# Tuning a minibinder against a bacterial DUF1643 protein

The most distinctive residue at this site is a tyrosine on one of the target's loops, which the starting binder surrounded with side chains from all three of its helices. The target is a bacterial DUF1643 domain-containing protein, and the minibinder is 66 residues long. All structures and binding outcomes here were computed, and none was measured in an assay.

Target sequence: MQKNAIFSKDRKYRYILSRIWDETKPMIMIIGLNPSIADEREDDPTIRRCISFSKSWGYGGVYMLNLFAFRATQPSNMFEAMNPIGSENDNFIEIYSKKVDKIVCAWGNHGVYKNRSHYIRENFNNLFYLKMNQSGEPSHPLYLKSDLVLQKWK

Starting binder: QETEEEREESLLIEEMMELLGSQGMLAAWLMVMKDAGIPENDDVNADEVYPLLIDYLRKYKKKMQQ

Computed backbone of the complex, before any changes:
Amino acid sequence: MQKNAIFSKDRKYRYILSRIWDETKPMIMIIGLNPSIADEREDDPTIRRCISFSKSWGYGGVYMLNLFAFRATQPSNMFEAMNPIGSENDNFIEIYSKKVDKIVCAWGNHGVYKNRSHYIRENFNNLFYLKMNQSGEPSHPLYLKSDLVLQKWK
Amino acid sequence: QETEEEREESLLIEEMMELLGSQGMLAAWLMVMKDAGIPENDDVNADEVYPLLIDYLRKYKKKMQQ
């Protein structure tokens, strides 16, 4: 398994988390809300879940991106950060969207904050989800049953 | 089709994500794993952890209503 990550220079932002296990297969992108614990060496429950889903769908790797790239360092959430998106984040989403077969949206109800859900829906095609919340926003990937299949969003 | 129980679980997850935030929900996930003796590694079966999380969140919500 190749493990990589792209951080800002001060490491306050995580733009890309990548896990690649079979380079002969296509890649998938998953867009969450904000970074969890994982880095270029260590996995967390969220990326492990994303790897498991991506393998079950026949992919050889996953790029995990987020609506907000800011890494929270305290129990307080990204809503208190002055620049939670990160200056490079939209550029990384655009570049990596061209490297993947599908984009899976999985950011939860707070994806509406700063119009981020709207931004993705307006600027990208080939969007999918696993489960839709009652709000109409796609559910976080960790807290789901494993028998879900990708559903086309647009 | 989604069962009534599955719909209730989904709504509970949404509600608790709002209340606890993403960090609080991750902490709950890790805590139920630890309490059940499930090691945090590449072999974790999420279908084993999910019902433990649901049970924890139901109890959490009930205590908050007292």

That tyrosine, Tyr143, was contacted by binder Ile13, Met17, Met25, Leu26, Trp29, Tyr50 and Leu53. Farther out, acidic binder residues paired with target Arg48, Lys131 and Lys145. A script chose the changes, making each mutant from the best design so far, which I'll call the parent.

## 1. N41L

Binder Asn41 sat in a loop, just grazing target Arg48. As a result of N41L, predicted affinity was lost. Leucine made no closer contact, and neighboring binder Glu40 stopped resting against target Pro45. A hydrophobic residue may have unsettled this polar loop.

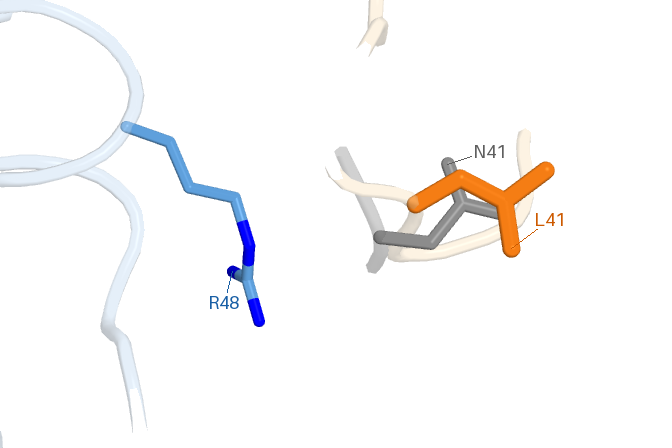
N41L beside target Arg48, with the old side chain gray, the new one orange and the target blue. Here and below, any dashes link polar atoms that lie close in one sampled model; the description keeps to bonds found in a majority of the models.

## 2. R7L+E14D+N41S

In helix 1, Arg7 brushed target Gln134, while Glu14 lay against Asn133 and Gln134 and hydrogen-bonded to Asn109 and the Gln134 backbone. Loop residue Asn41 grazed target Arg48. With these changes, predicted binding was far down on the parent.

Asp14 kept only the Asn133 contact, while Leu7 and Ser41 stayed marginal. Aspartate's shorter reach is a plausible cause, though it wasn't tested alone.

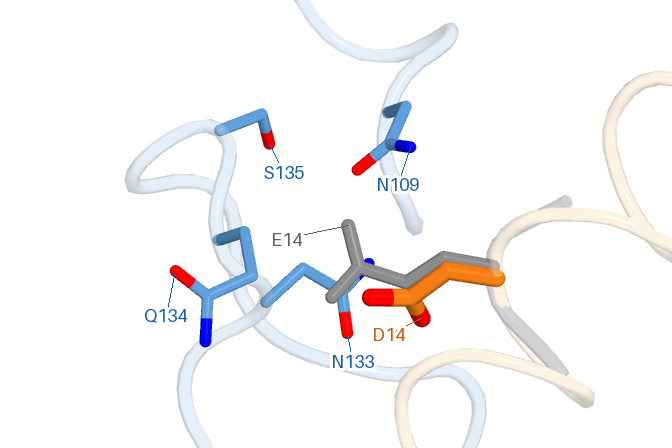
E14D with target Asn109, Asn133, Gln134 and Ser135.

## 3. E9F+L11F+A46V

On helix 1, Glu9 formed a salt bridge with target Lys145 and Leu11 touched Gln134. On helix 3, Ala46 met target Arg49. What this mutant did to modeled binding was reduce it sharply.

Phe9 found no lasting partner, while Phe11 and Val46 kept theirs. Binder Ser10 also let go of target Lys131, and Tyr50 of Lys145. Lost charge and added bulk could both have contributed.

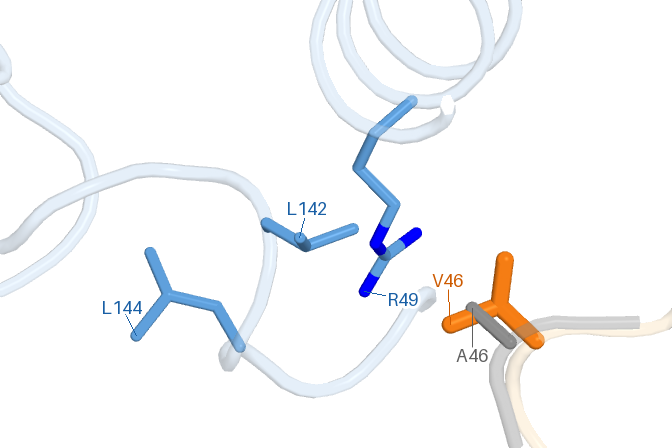
A46V with target Arg49, Leu142 and Leu144.

## 4. Q23T

Gln23, in helix 2, leaned on target Pro75. The modeled complex suggested that Q23T left binding about where the parent had it. Threonine still reached the proline, which may have been enough. Hydrogen bonds from binder Glu14 to target Asn109 and from Glu18 to His110 vanished at no evident cost. The parent stayed.

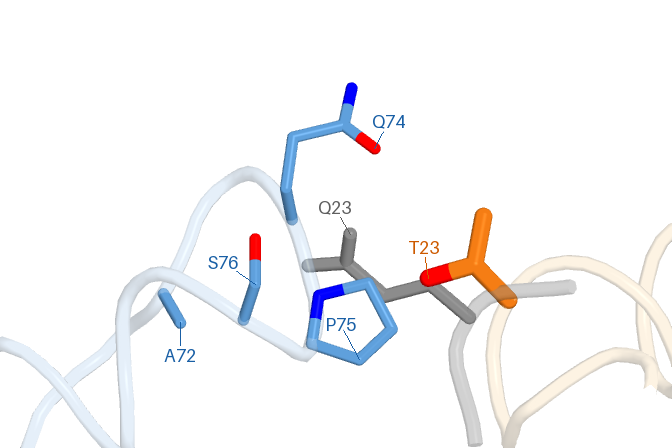
Q23T with target Ala72, Gln74, Pro75 and Ser76.

## 5. Y50F

Tyr50, in helix 3, lay across target Tyr143, Leu144 and Lys145. With Y50F, predicted binding held steady, and the change wasn't kept. Phenylalanine covered the same residues, so the hydroxyl appeared dispensable.

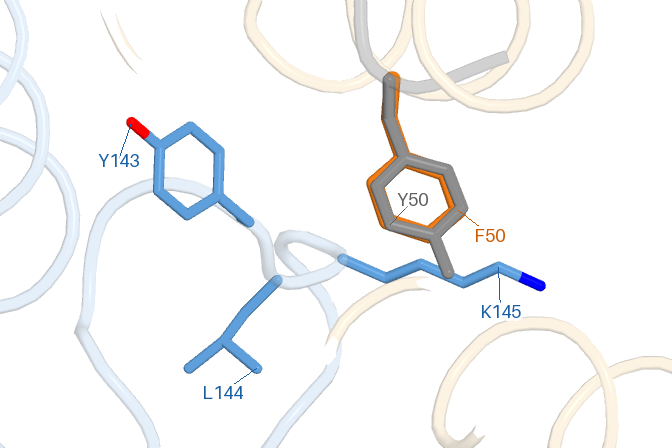
Y50F with target Tyr143, Leu144 and Lys145.

## 6. Q23Y+N41E+D42M

Binder Gln23 touched target Pro75, and Asn41 skimmed Arg48. Loop residue Asp42 formed a salt bridge with Arg48 while sitting near the like charge of target Asp43. As a result of these changes, much predicted affinity was lost.

Tyr23 added contact with target Ala72, including a hydrogen bond to its backbone, but Met42 had no stable partner, and binder Met17 and Glu40 slipped off His140 and Pro45. Losing the salt bridge may have outweighed the gains, although the effects can't be separated.

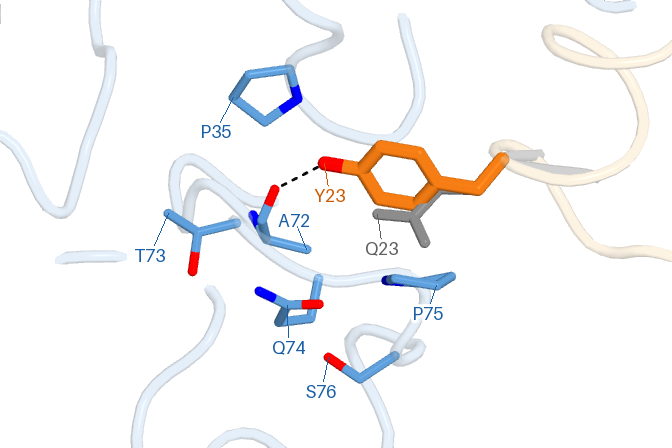
Q23Y with nearby target residues, including Ala72 and Pro75.

## 7. E14S

Binder Glu14 reached from helix 1 to target Asn109, Asn133 and Gln134. With E14S, computed binding was down against the parent. Serine only brushed Asn109 and Asn133, and binder Ser10 lost its bond to Lys131. This single change suggests the position needs glutamate's reach, and perhaps its charge.

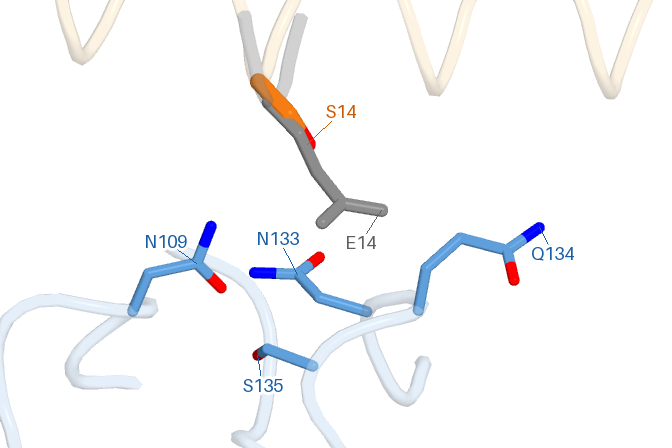
E14S with target Asn109, Asn133, Gln134 and Ser135.

## 8. L11S+E40P+Y50F

Binder Leu11 touched target Gln134, loop residue Glu40 rested on Pro45 and paired with Arg48, and Tyr50 covered Tyr143 through Lys145. The combination's effect on predicted binding was to reduce it greatly.

Ser11 disengaged and Pro40 scarcely reached Arg48, while Phe50 kept its contacts. Since Y50F alone was neutral, the damage probably involved L11S, E40P or both. Proline removes the charge and also restricts the loop's backbone.

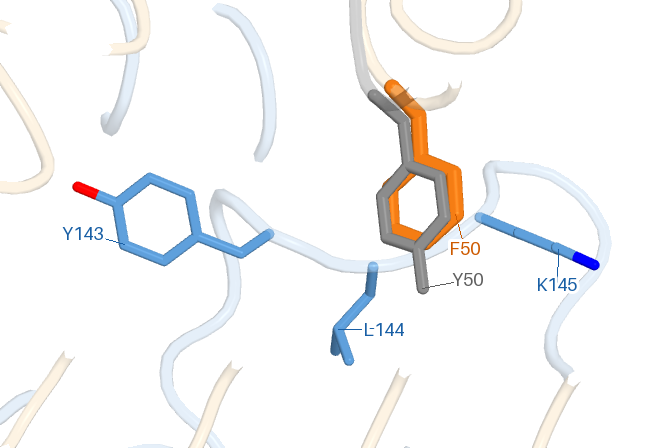
Y50F in this combination, with target Tyr143, Leu144 and Lys145.

## 9. E18D

Glu18, in helix 1, hydrogen-bonded to target His110. The modeled complex suggested that E18D tightened binding, and this mutant became the parent.

Asp18 settled against target Asn109 and hydrogen-bonded to it. Binder Glu14 gained closer contact with Asn109 and a bond to the Ser135 backbone, while binder Ser22 bonded to Asn34. The shorter acid probably let this stretch sit more snugly without giving up its charge.

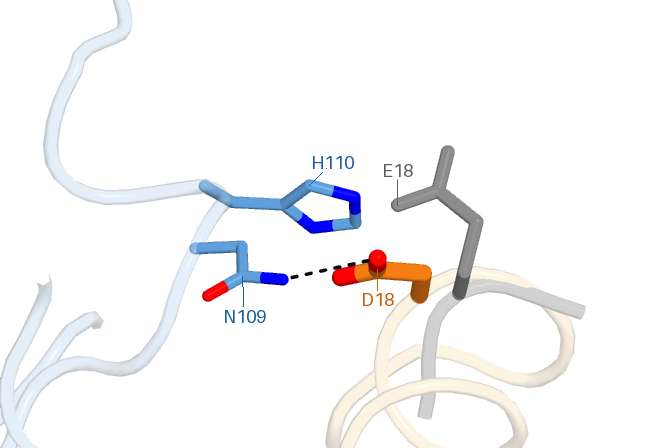
E18D with target Asn109 and His110.

## 10. M17Q+D18N+D47H

In helix 1, Met17 lay against target His140 and Tyr143, and Asp18 bonded to Asn109. Asp47, in helix 3, bonded to the side chain and backbone of target Ser146. With these changes, predicted binding deteriorated severely.

The binder couldn't be placed reliably, so there were no new contacts to interpret. Replacing a hydrophobic residue and two acids at once may have removed too much anchoring.

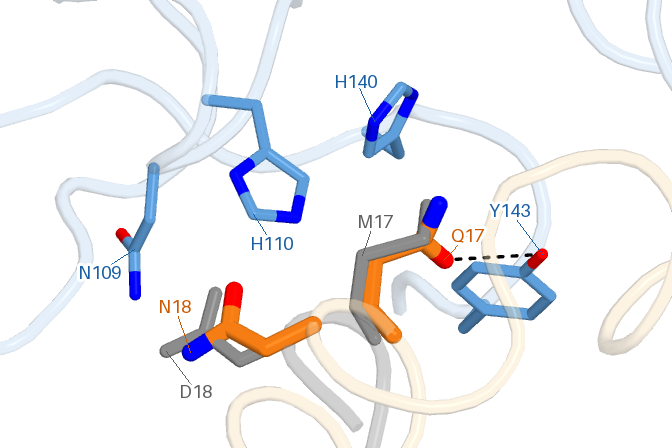
M17Q+D18N with target Asn109, His110, His140 and Tyr143.

## 11. S10W

Ser10, in helix 1, hydrogen-bonded to target Lys131. As a result of S10W, a great deal of predicted affinity was lost. Tryptophan lay against the lysine without that bond. Its bulk may suit this polar spot poorly, but the contacts alone don't explain so large a drop.

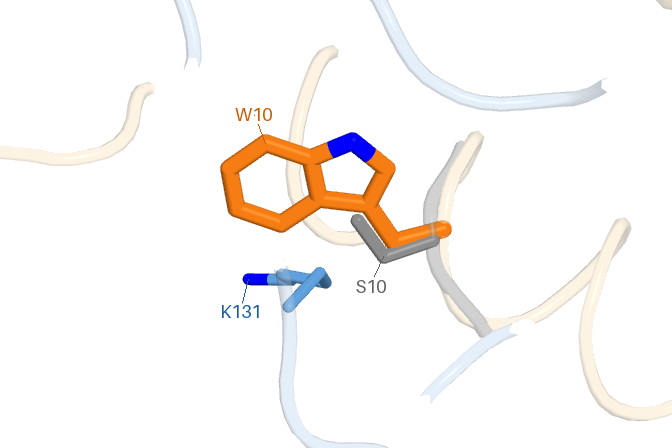
S10W with target Lys131.

## 12. E40D+Y50R+P51A

Binder Glu40 engaged target Pro45 and Arg48, Tyr50 covered Tyr143 through Lys145, and its helix 3 neighbor Pro51 had no regular target contact. With these changes, predicted binding was up, and all three joined E18D in the new parent.

Asp40 kept both interactions. Arg50 covered the same stretch and added a hydrogen bond to the Tyr143 backbone, although binder Glu9 lost its salt bridge to Lys145. Ala51 stayed off the interface. The new bond could have helped, as could alanine's greater liking for helices, but no change was isolated.

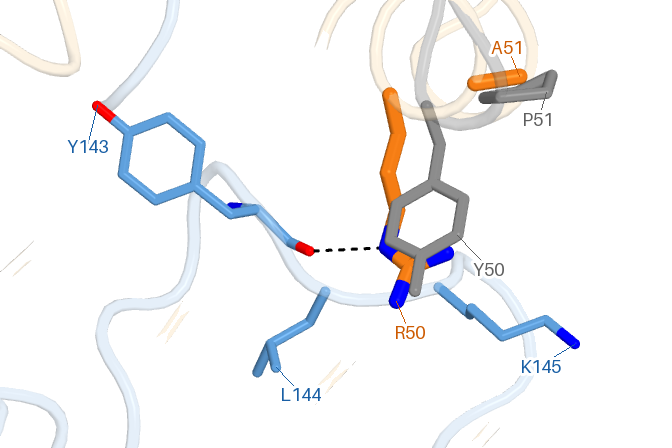
Y50R+P51A with target Tyr143, Leu144 and Lys145.

## 13. L11V

Leu11, in helix 1, rested against target Gln134. What L11V did to predicted binding was essentially nothing, so leucine stayed. Valine made the same contact, suggesting that a smaller hydrophobic side chain sufficed.

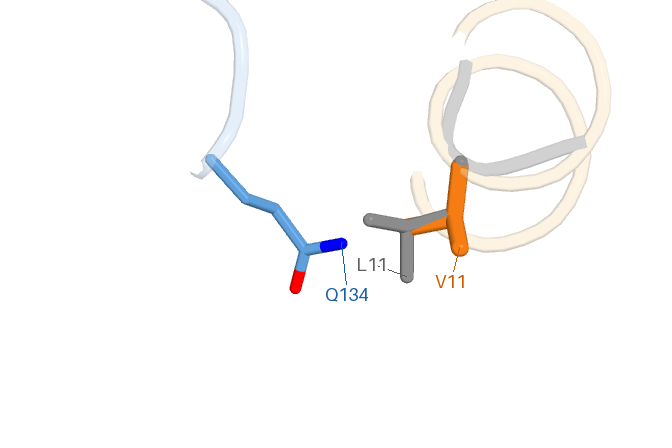
L11V with target Gln134.

## 14. E9H

Glu9, in helix 1, no longer had a consistent target partner. The modeled complex suggested that E9H didn't appreciably change binding, and it wasn't carried forward. Histidine found no partner either, so there was probably little at stake.

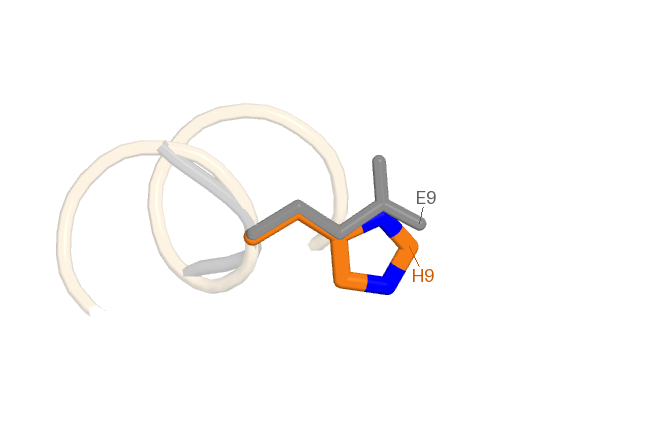
E9H, with no target residue close enough to draw.

## 15. L26A+D40P+V44S

Leu26, in helix 2, nestled against target Ile37 and Pro45, and its backbone bonded to Tyr143. In the binder's loop, Asp40 engaged Pro45 and Arg48, while Val44 was off the interface. With these changes, computed binding deteriorated sharply.

Ala26 retained only Pro45, and Pro40 traded the salt bridge and Pro45 contact for a backbone bond to Arg48. Ser44 stayed unengaged, and helix 1 contacts shifted. Thinner packing and lost charge may both have mattered.

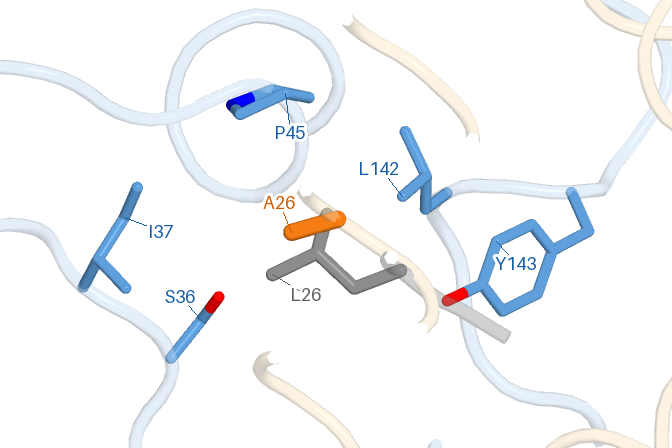
L26A with target Ile37, Pro45, Tyr143 and their neighbors.

## 16. L26R

Binder Leu26 occupied the hydrophobic patch formed by target Ile37 and Pro45. As a result of L26R, predicted affinity fell. Arginine preserved the backbone bond to Tyr143 but left the patch for Ser36, and binder Glu14 lost hold of Asn109. A charged group was probably a poor match for that nonpolar surface.

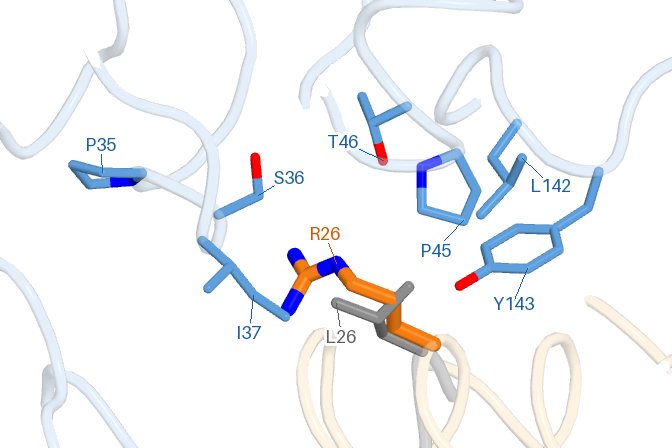
L26R with target Ser36, Ile37, Pro45, Tyr143 and their neighbors.

## 17. N41D

Binder loop residue Asn41 still made only glancing contact with target Arg48. With N41D, predicted binding was flat, and the parent stayed. Aspartate formed no salt bridge, presumably because it was too poorly placed to use the nearby positive charge.

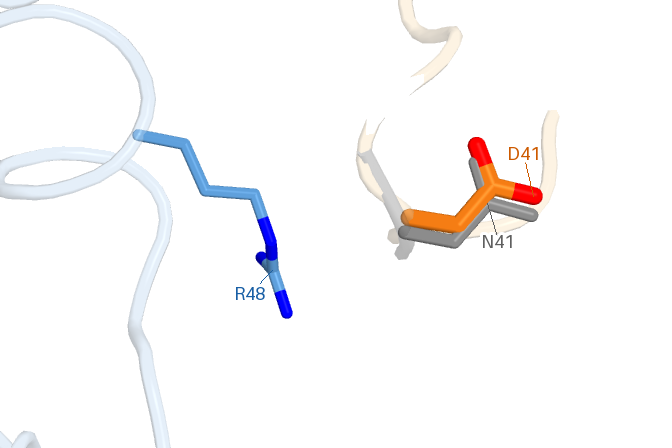
N41D with target Arg48.

## 18. L20I+M25H+R50M

Leu20 in helix 1 brushed target Pro75, and Met25 in helix 2 leaned on Tyr143. Binder Arg50 bonded to the Tyr143 backbone and lay along Tyr143 through Lys145. What this mutant did to predicted binding was reduce it drastically.

No trustworthy arrangement of the complex emerged. Disturbing Tyr143's surroundings from two helices is a plausible cause, but there were no contacts to confirm it.

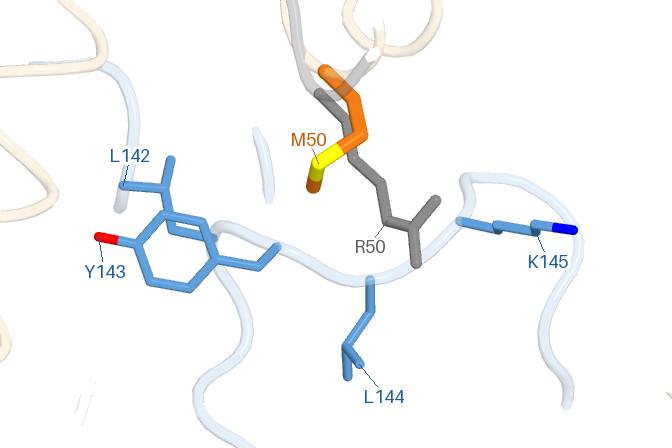
R50M with target Leu142, Tyr143, Leu144 and Lys145.

## The resulting design

The best design was mutant 12, carrying E18D+E40D+Y50R+P51A. It was predicted to bind far better than the start, with a confidently modeled interface.

Final binder: QETEEEREESLLIEEMMDLLGSQGMLAAWLMVMKDAGIPDNDDVNADEVRALLIDYLRKYKKKMQQ

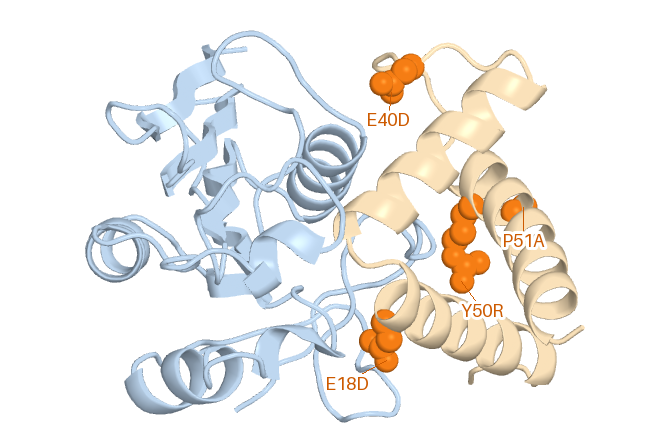
The final complex, with the target pale blue, the binder pale orange and side chains that differ from the start as orange spheres.

## What this target wants from a binder

The predictions favored a hydrophobic center around target Tyr143, Pro45 and Ile37, supplied by binder Ile13, Met17, Met25, Leu26, Trp29, Leu30 and Leu53. Only Leu26 was probed alone, and it fared better than arginine. Position 50 suited a large side chain lying along Tyr143 through Lys145, with arginine also bonding to the target backbone.

Around that center, they favored acids of the appropriate length: glutamate at 14 to span target Asn109 and the Gln134 loop, and the shorter aspartate at 18 beside Asn109. The best design also kept acids at 40 and 42 for target Arg48, at 47 for Ser146, and at 2 and 6 for Lys131 and Lys145.

Binder positions 9, 11, 23 and 41 each tolerated a substitution without predicted benefit. The predictions argued against shortening Glu14, or placing tryptophan at 10, arginine at 26 or leucine at 41. Proline at 40, loss of the acid at 42 or 47, and polar replacements for Met17 or Met25 also looked worth avoiding, though that evidence came only from combined changes.